Editing a nanobody against a Roadblock/LAMTOR2 domain

Target, a Roadblock/LAMTOR2 domain-containing protein from Candidatus Thiomargarita nelsonii (possibly a single domain of it): MASRIEKLNSILRDLQLDVSDIEAGALVSEDGLLLASALPPNVDPDNIGGVVALLIQLADRAVTELQQGNLERLIIQSENGYSLVSKAPKNTFIVVLARKGSTLGMLLMKIDGAVAQISKIM

Starting nanobody: QVQLVESGGGLVQAGGSLRLSCAASGSILSKYVTGWYRQAPGKQRELVAAIARGDVLFYADSVKGRFTLSRDNAKNTVYLQMNSLKPEDTAVYYCNVYKGKEYWGQGTQVTVSS

Backbone model:
């Protein structure tokens, strides 16, 4: 019987396999702890977790100050791809790094599917 | 129910140093994004420095190289070491932690005389 962590890791790996442009995925708590991951071997999980935690705080402040309600996701489009952070259950966030190739809409649809699968386990 | 207590503010001559401390009960500051903000009279509160899990650090451009943020997880305390102080650094300094929302201390006054 696969552990909850193994099941969560499998969801992230399946997402990566389903969308070839997705280079990395993680499920991160609001304080930056990686609960599950599918990262390249040269990536420090604490560094990614800390960066994501800082971004979440600043994005949450921004939407609050601009009276835009509650933060649902953060979308960063850069020269070489996307960094996507979406709310997941129990104050967690799914993080996806994708190279250019897939449309943003398709990436978000796939992420929403992964969040739904995560919700069933959590 | 997060309570933050700042200390270490005061009056100092330009070029001098101060060390600010922010303490909380429990393990809050060792886990959650914690930072220092400042507000000078008539100005908006601005982020000075922040620390996150993995010792991921952010510094405002105006303080880089002069201020150092660190934490002592055993004491659940975050420190802001402020060196080479300038009159422009005069402000009330606030400790902040993000746990679902932002929590703020009462602030400590830093005054830098020319």
């Amino acid at each position: 019987m696969a552990s909850r962590i193994e099941k969560l890791n499998s969801i992230l790996r399946d997402l990566q396999l389903d969308v070839s442009d997705i280079e990395a995925g993680a499920l991160v708590s609001e304080d930056g702890l990686l609960l599950a991951s599918a990262l390249p071997p040269n990536v420090d999980p604490d560094n990614i977790g800390g960066v994501v935690a800082l971004l979440i705080q600043l994005a949450d402040r921004a939407v609050t100050e601009l009276q835009q309600g509650n933060l649902e996701r953060l979308i960063i489009q850069s020269e070489n791809g996307y960094s996507l952070v979406s709310k997941a259950p129990k104050n967690t966030f799914i993080v996806v790094l994708a190279r250019k190739g897939s449309t943003l809409g398709m990436l978000l649809m796939k992420i929403d599917g992964a969040v739904a699968q995560i919700s069933k386990i959590m | 129910q997060v309570q933050l207590v700042e200390s270490g503010g005061g009056l100092v001559q330009a070029g001098g140093s101060l060390r600010l401390s922010c303490a909380a009960s429990g393990s809050i500051l060792s886990k959650y994004v914690t930072g220092w903000y400042r507000q000078a009279p008539g100005k908006q509160r601005e982020l000075v420095a922040a620390i996150a899990r993995g010792d991921v650090l952010f510094y405002a451009d105006s303080v880089k190289g002069r201020f150092t943020l660190s934490r002592d997880n055993a004491k659940n305390t975050v420190y802001l070491q402020m060196n080479s102080l300038k009159p422009e650094d005069t402000a009330v300094y606030y400790c902040n932690v993000y746990k679902g929302k932002e929590y703020w201390g009462q602030g400590t006054q830093v005054t830098v005389s020319s």

The target's site joins an acidic loop (E30, D31, G32, L33) to a helical surface running from D46 to R61. The binder's CDR1 meets the loop, CDR2 reaches both loop and helix, and CDR3 contacts target E30, Q57, D60 and R61. Numbering is sequential along each chain and follows no antibody scheme.

All structures and binding effects here are model predictions, so experiments might show otherwise. Each step edits the reference, meaning the best design so far.

1. Q: Which better describes the S30P/Y32P/G100R/E102D variant: a stronger binder than the starting design, or a weaker one? A: A stronger binder, by prediction, and it becomes the reference. In CDR1, P30 brushes target D31, where serine had no steady contact. Binder P32 also just grazes D31, giving up tyrosine's packing against target E30 and D31, and binder L29 takes over from K31 in packing against D31. In CDR3, R100 keeps the backbone hydrogen bond to target E30, while the shorter D102 keeps the hydrogen bond to target Q57 and salt bridge to R61. The prolines may stiffen CDR1 in a useful shape, but this step cannot credit any one edit.

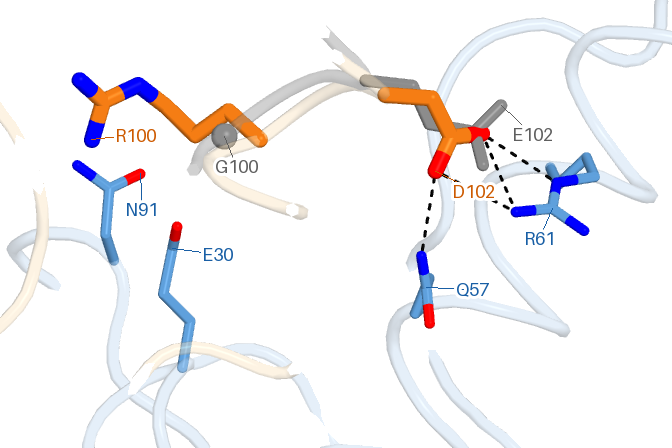
G100R/E102D, with old side chains in gray, new ones in orange, and target E30, Q57, R61 and N91 in blue. In every panel, a dashed line is a polar contact in that particular model; the text counts only contacts that most of the models share.

2. Q: Weaker or stronger: the binder with R53K? A: Much weaker in the model, which cannot place it reliably. In CDR2, R53 forms a salt bridge with target D31, hydrogen-bonds to its backbone, and rests against target G32, L33 and D46. Lysine keeps the charge, so arginine's reach and flat group of several hydrogen-bond donors probably matter too.

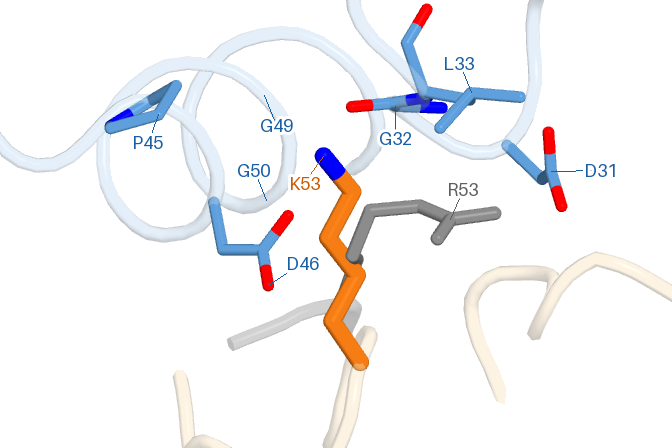
R53K overlaid on the reference pose, near target D31, G32, L33 and D46.

3. Q: If we make Y98L, do we lose affinity? A: Yes, predicted affinity falls sharply, and no dependable pose emerges. Y98 in CDR3 lies against target Q57 and D60 and hydrogen-bonds to D60. Leucine has neither the ring nor the hydroxyl, and likely suits this polar patch poorly.

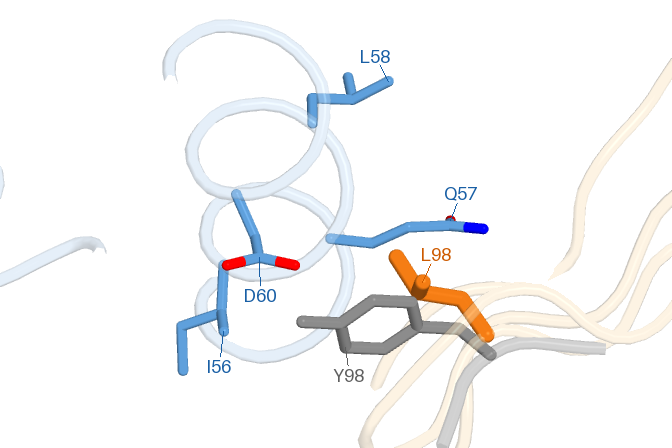
Y98L overlaid on the reference pose, near target I56, Q57 and D60.

4. Q: Is the A52G/G54E/Y98L/R100G variant a stronger binder than the reference, or a weaker one? A: A far weaker one, as modelled, with uncertain placement. Glycine removes the methyl that binder A52 sets against target G50 and L54, and G54E puts an acid near target D46. R100G restores a residue that also bonded to target E30. Y98L, already damaging alone, could explain the loss.

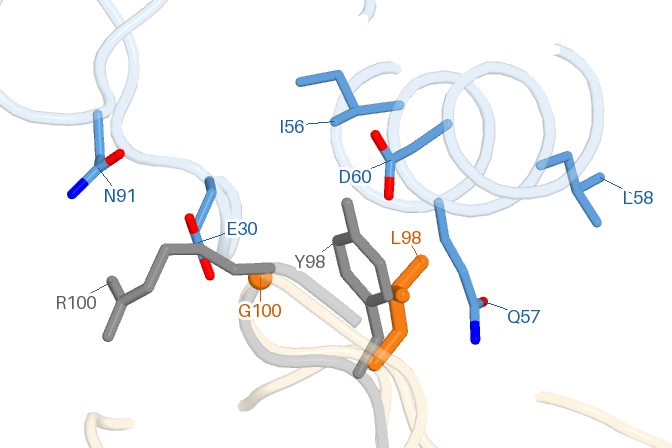
Y98L/R100G overlaid on the reference pose, near target E30, Q57, D60 and N91.

5. Q: Weaker or stronger: the binder with R53G? A: Far weaker by prediction, with no trustworthy pose. Glycine has no side chain to pair with target D31 or fill the space beside target G32, L33 and D46, so CDR2 presumably loses an anchor.

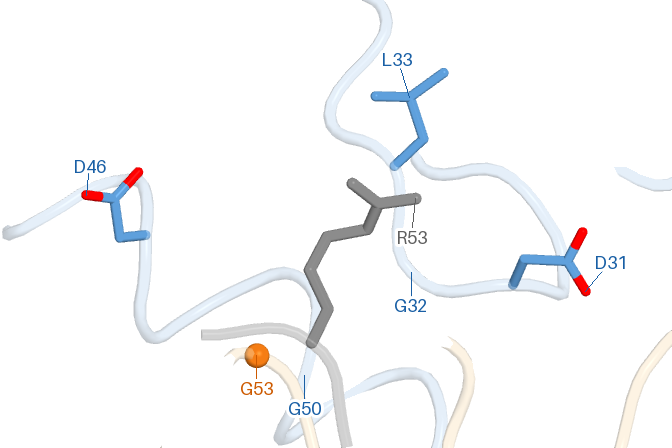
R53G with target D31, G32, L33, D46 and G50.

6. Q: If we make A52G/Y98K/K99L/D102N, do we lose affinity? A: Yes, computed affinity drops steeply, and the pose is unresolved. The binder loses the A52 methyl and the Y98 ring, both of which lie on the helix, and neutral N102 cannot form a salt bridge with target R61. Binder K99 only skims target E30 in the reference. The edits' separate effects cannot be told apart.

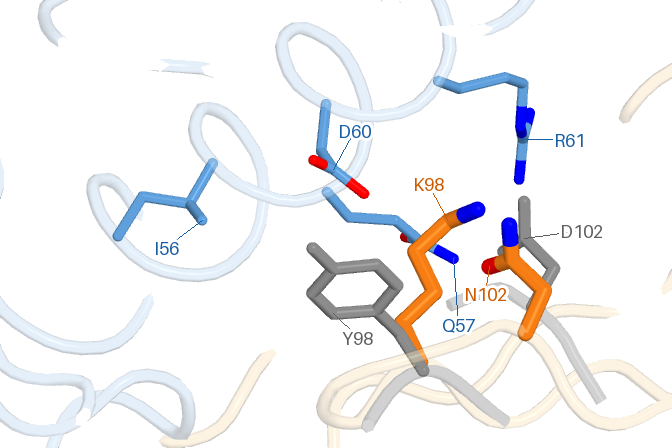
Y98K/D102N overlaid on the reference pose, near target Q57, D60 and R61.

7. Q: Which better describes K31Y/V33T/R53H/V56F: stronger than the reference, or weaker? A: Much weaker in prediction, without a reliable pose. Binder K31 bonds to target D31 through backbone, which tyrosine could in principle retain. V33T adds polarity against target A53, L54 and Q57, while V56F may crowd target N47, G50 and V51. R53H offers target D31 a shorter, mostly neutral partner. Any of these may contribute.

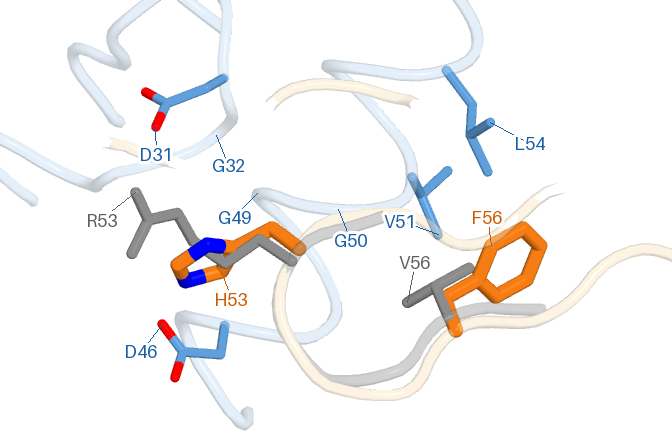
R53H/V56F overlaid on the reference pose, near target D31, D46, G50 and V51.

8. Q: Weaker or stronger: the binder with P30R/R53G/Y98L/R100G? A: Far weaker, the model predicts, and its placement is unclear. R53G and Y98L remove side chains that bond to target D31 and D60, and each is costly alone. That obscures any effect of P30R beside target D31 or R100G beside target E30.

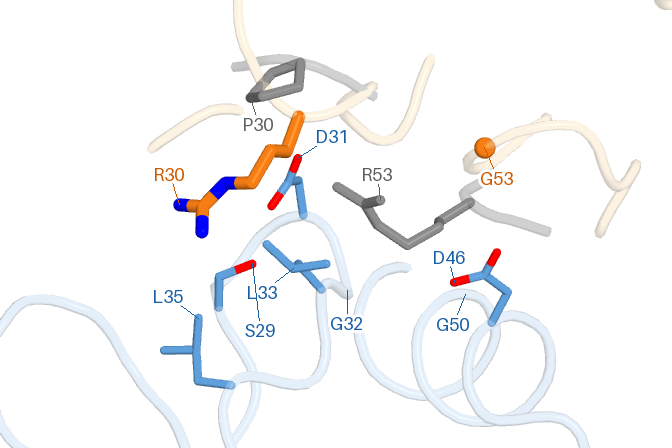
P30R/R53G overlaid on the reference pose, near target D31, G32, L33 and D46.

9. Q: If we make Y98I, do we lose affinity? A: Yes, a large loss is predicted, with no settled pose. Like leucine, isoleucine cannot hydrogen-bond to target D60 or lay a flat face on target Q57. Hydrophobic bulk alone appears insufficient.

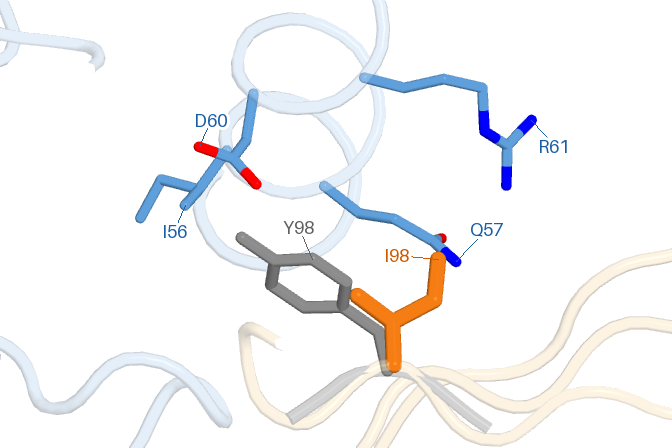
Y98I overlaid on the reference pose, near target I56, Q57, D60 and R61.

10. Q: Is the Y98R variant a stronger binder than the reference, or a weaker one? A: A much weaker one in the model, with no convincing pose. Arginine could in principle pair with target D60, but it is more flexible than tyrosine and brings positive charge near target R61. Tyrosine's shape and hydroxyl together seem to be what fits.

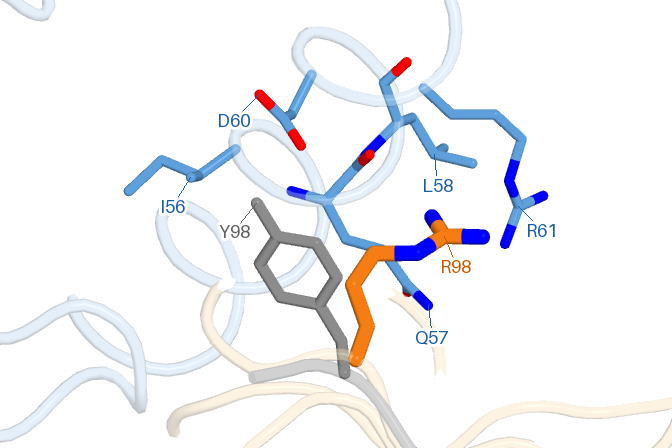
Y98R overlaid on the reference pose, near target Q57, D60 and R61.

11. Q: Weaker or stronger: the binder with P30V? A: Much weaker, as computed, and not reliably placed. Binder P30 only brushes target D31, so contacts do not explain the loss. Proline's restricted backbone may help shape CDR1.

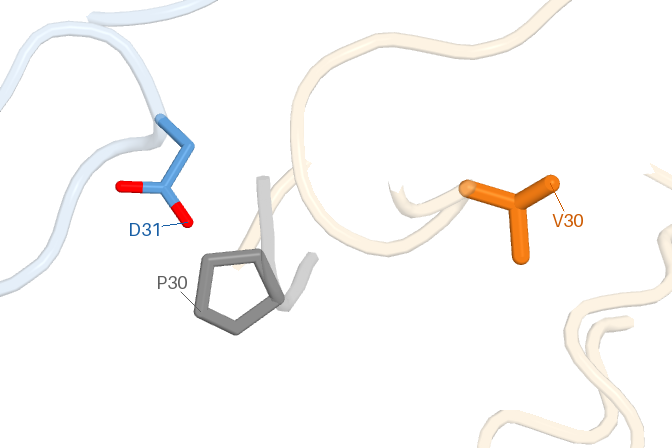
P30V overlaid on the reference pose, near target D31.

12. Q: If we make L29V/R53Y/V56L/D102T, do we lose affinity? A: Yes, modelled affinity falls greatly, leaving the pose in doubt. R53Y and D102T remove the charges that pair with target D31 and R61. L29V shortens a side chain lying against target E30 and D31, and V56L enlarges one against target N47, G50 and V51. Losing both salt bridges is a plausible cause, though no edit is isolated.

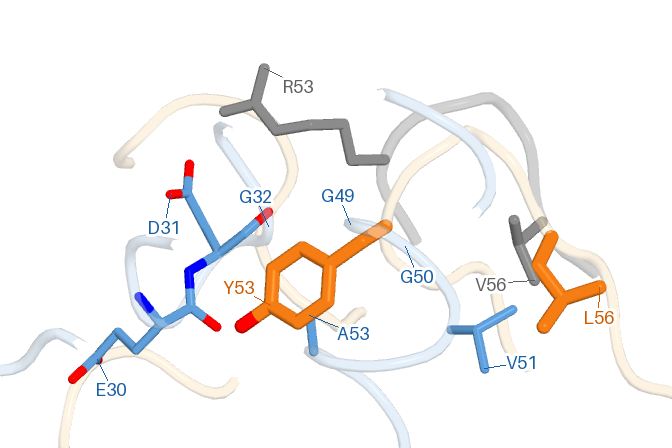
R53Y/V56L overlaid on the reference pose, near target D31, G32, G50 and V51.

13. Q: Which better describes the R53F variant: a stronger binder than the reference, or a weaker one? A: A far weaker one by prediction, lacking a dependable pose. Phenylalanine offers a flat surface for target G32 and L33, but no charge or hydrogen-bond donor for target D31. Bulk apparently replaces arginine no better than charge alone does.

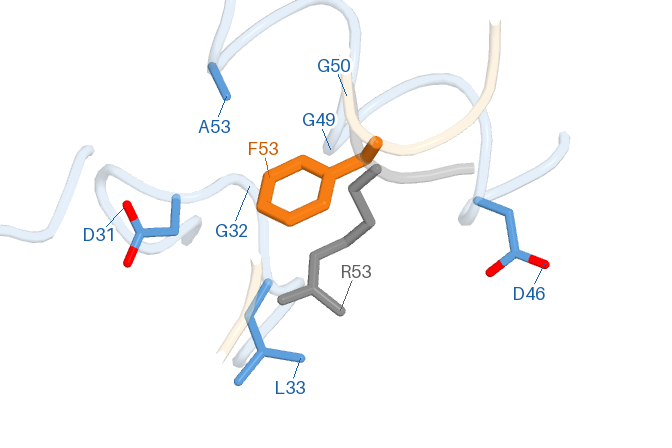
R53F with target D31, G32, L33 and D46.

14. Q: Weaker or stronger: the binder with P32Y? A: Far weaker in the model, with uncertain placement. This restores a tyrosine that lies against target E30 and D31 in the starting design, whereas proline hardly reaches D31. Contacts therefore do not explain the result. Alongside the other step 1 edits, binder P32 may be needed for the shape of CDR1.

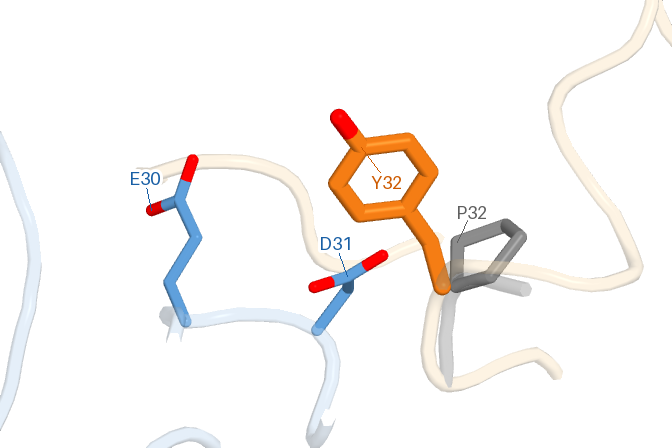
P32Y with target E30 and D31.

15. Q: If we make K31L/P32Y/R100Y/D102Y, do we lose affinity? A: Yes, predicted affinity falls heavily, and no clear pose remains. P32Y is harmful alone, and D102Y removes the charge facing target R61. Binder K31 and R100 make backbone hydrogen bonds to target D31 and E30, so the cost of changing their side chains is unclear.

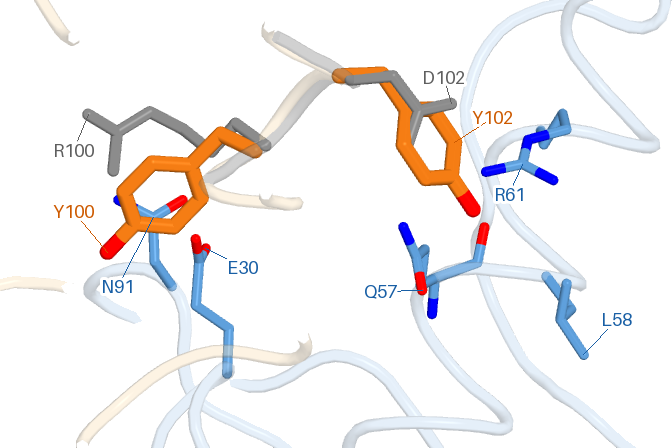
R100Y/D102Y overlaid on the reference pose, near target E30, Q57, R61 and N91.

16. Q: Is the D55N variant a stronger binder than the reference, or a weaker one? A: A stronger binder, as modelled, and it becomes the reference. Neither residue at this CDR2 position contacts the target steadily, so no direct interaction explains the gain. Removing a negative charge may suit a site that carries several acids.

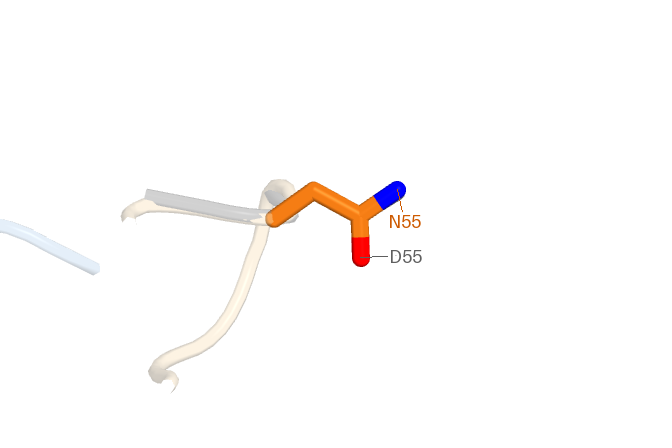
D55N, with no target residue close enough to draw.

17. Q: Weaker or stronger: the binder with F58L? A: Stronger by prediction, so F58L joins D55N in the reference. This CDR2 position has no lasting target contact before or after. The smaller side chain may help the loop settle, though the contacts offer no explanation.

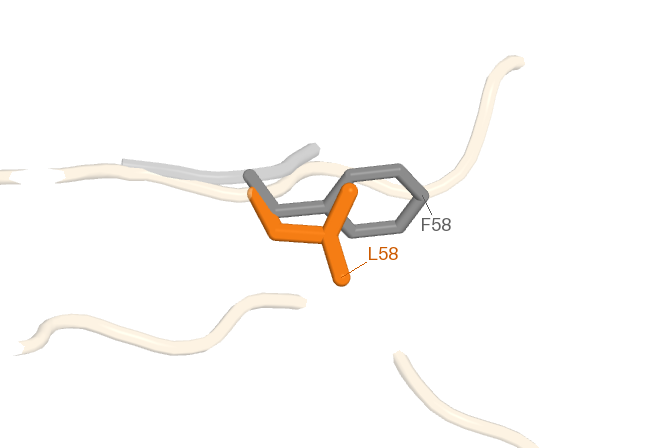
F58L, with no target residue close enough to draw.

18. Q: If we make P30V in this reference, do we lose affinity? A: Yes, computed affinity again drops sharply, with no reliable pose. Binder P30 still only grazes target D31. The repeated loss fits a role in CDR1 shape that the CDR2 edits do not replace.

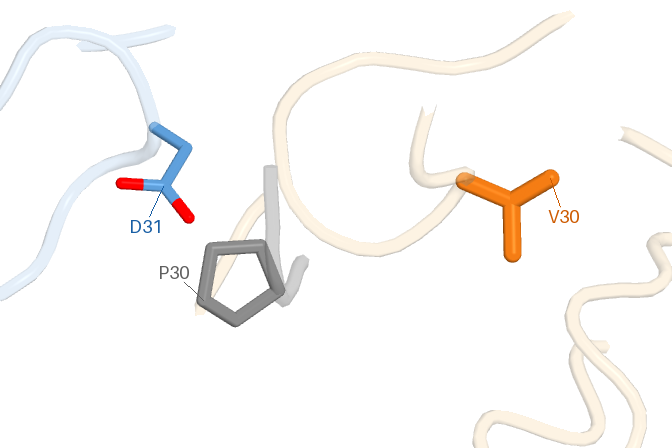
P30V overlaid on the reference pose, near target D31.

The best design carries S30P/Y32P/D55N/F58L/G100R/E102D. It is predicted to bind much more strongly than the start, with a confidently modelled interface.

Final nanobody: QVQLVESGGGLVQAGGSLRLSCAASGSILPKPVTGWYRQAPGKQRELVAAIARGNVLLYADSVKGRFTLSRDNAKNTVYLQMNSLKPEDTAVYYCNVYKRKDYWGQGTQVTVSS

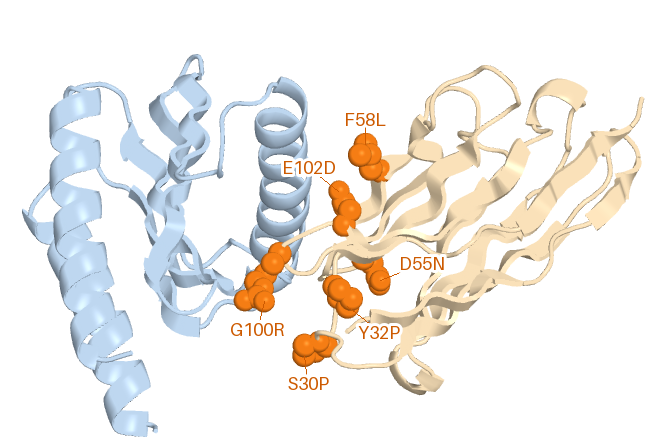
The final complex, with the target pale blue, the binder pale orange and side chains that differ from the start as orange spheres.

The predictions favor arginine at binder position 53, pairing with target D31 and bonding to the backbone of target D31 and G32. They also favor tyrosine at 98, lying against target I56, Q57 and D60 and bonding to D60. Around these, the best design keeps an acid at 102 for target R61 and Q57, supported by hydrogen bonds from binder Y37 and N96. Small nonpolar binder residues V33, A52 and V56 cover the helix, while L29, K31 and R100 hold the acidic loop, although none of these supporting positions is tested alone.

The predictions also favor prolines at binder positions 30 and 32, asparagine at 55 and leucine at 58, despite little or no target contact. They argue against replacing either proline, against lysine, glycine or phenylalanine at 53, and against leucine, isoleucine or arginine at 98.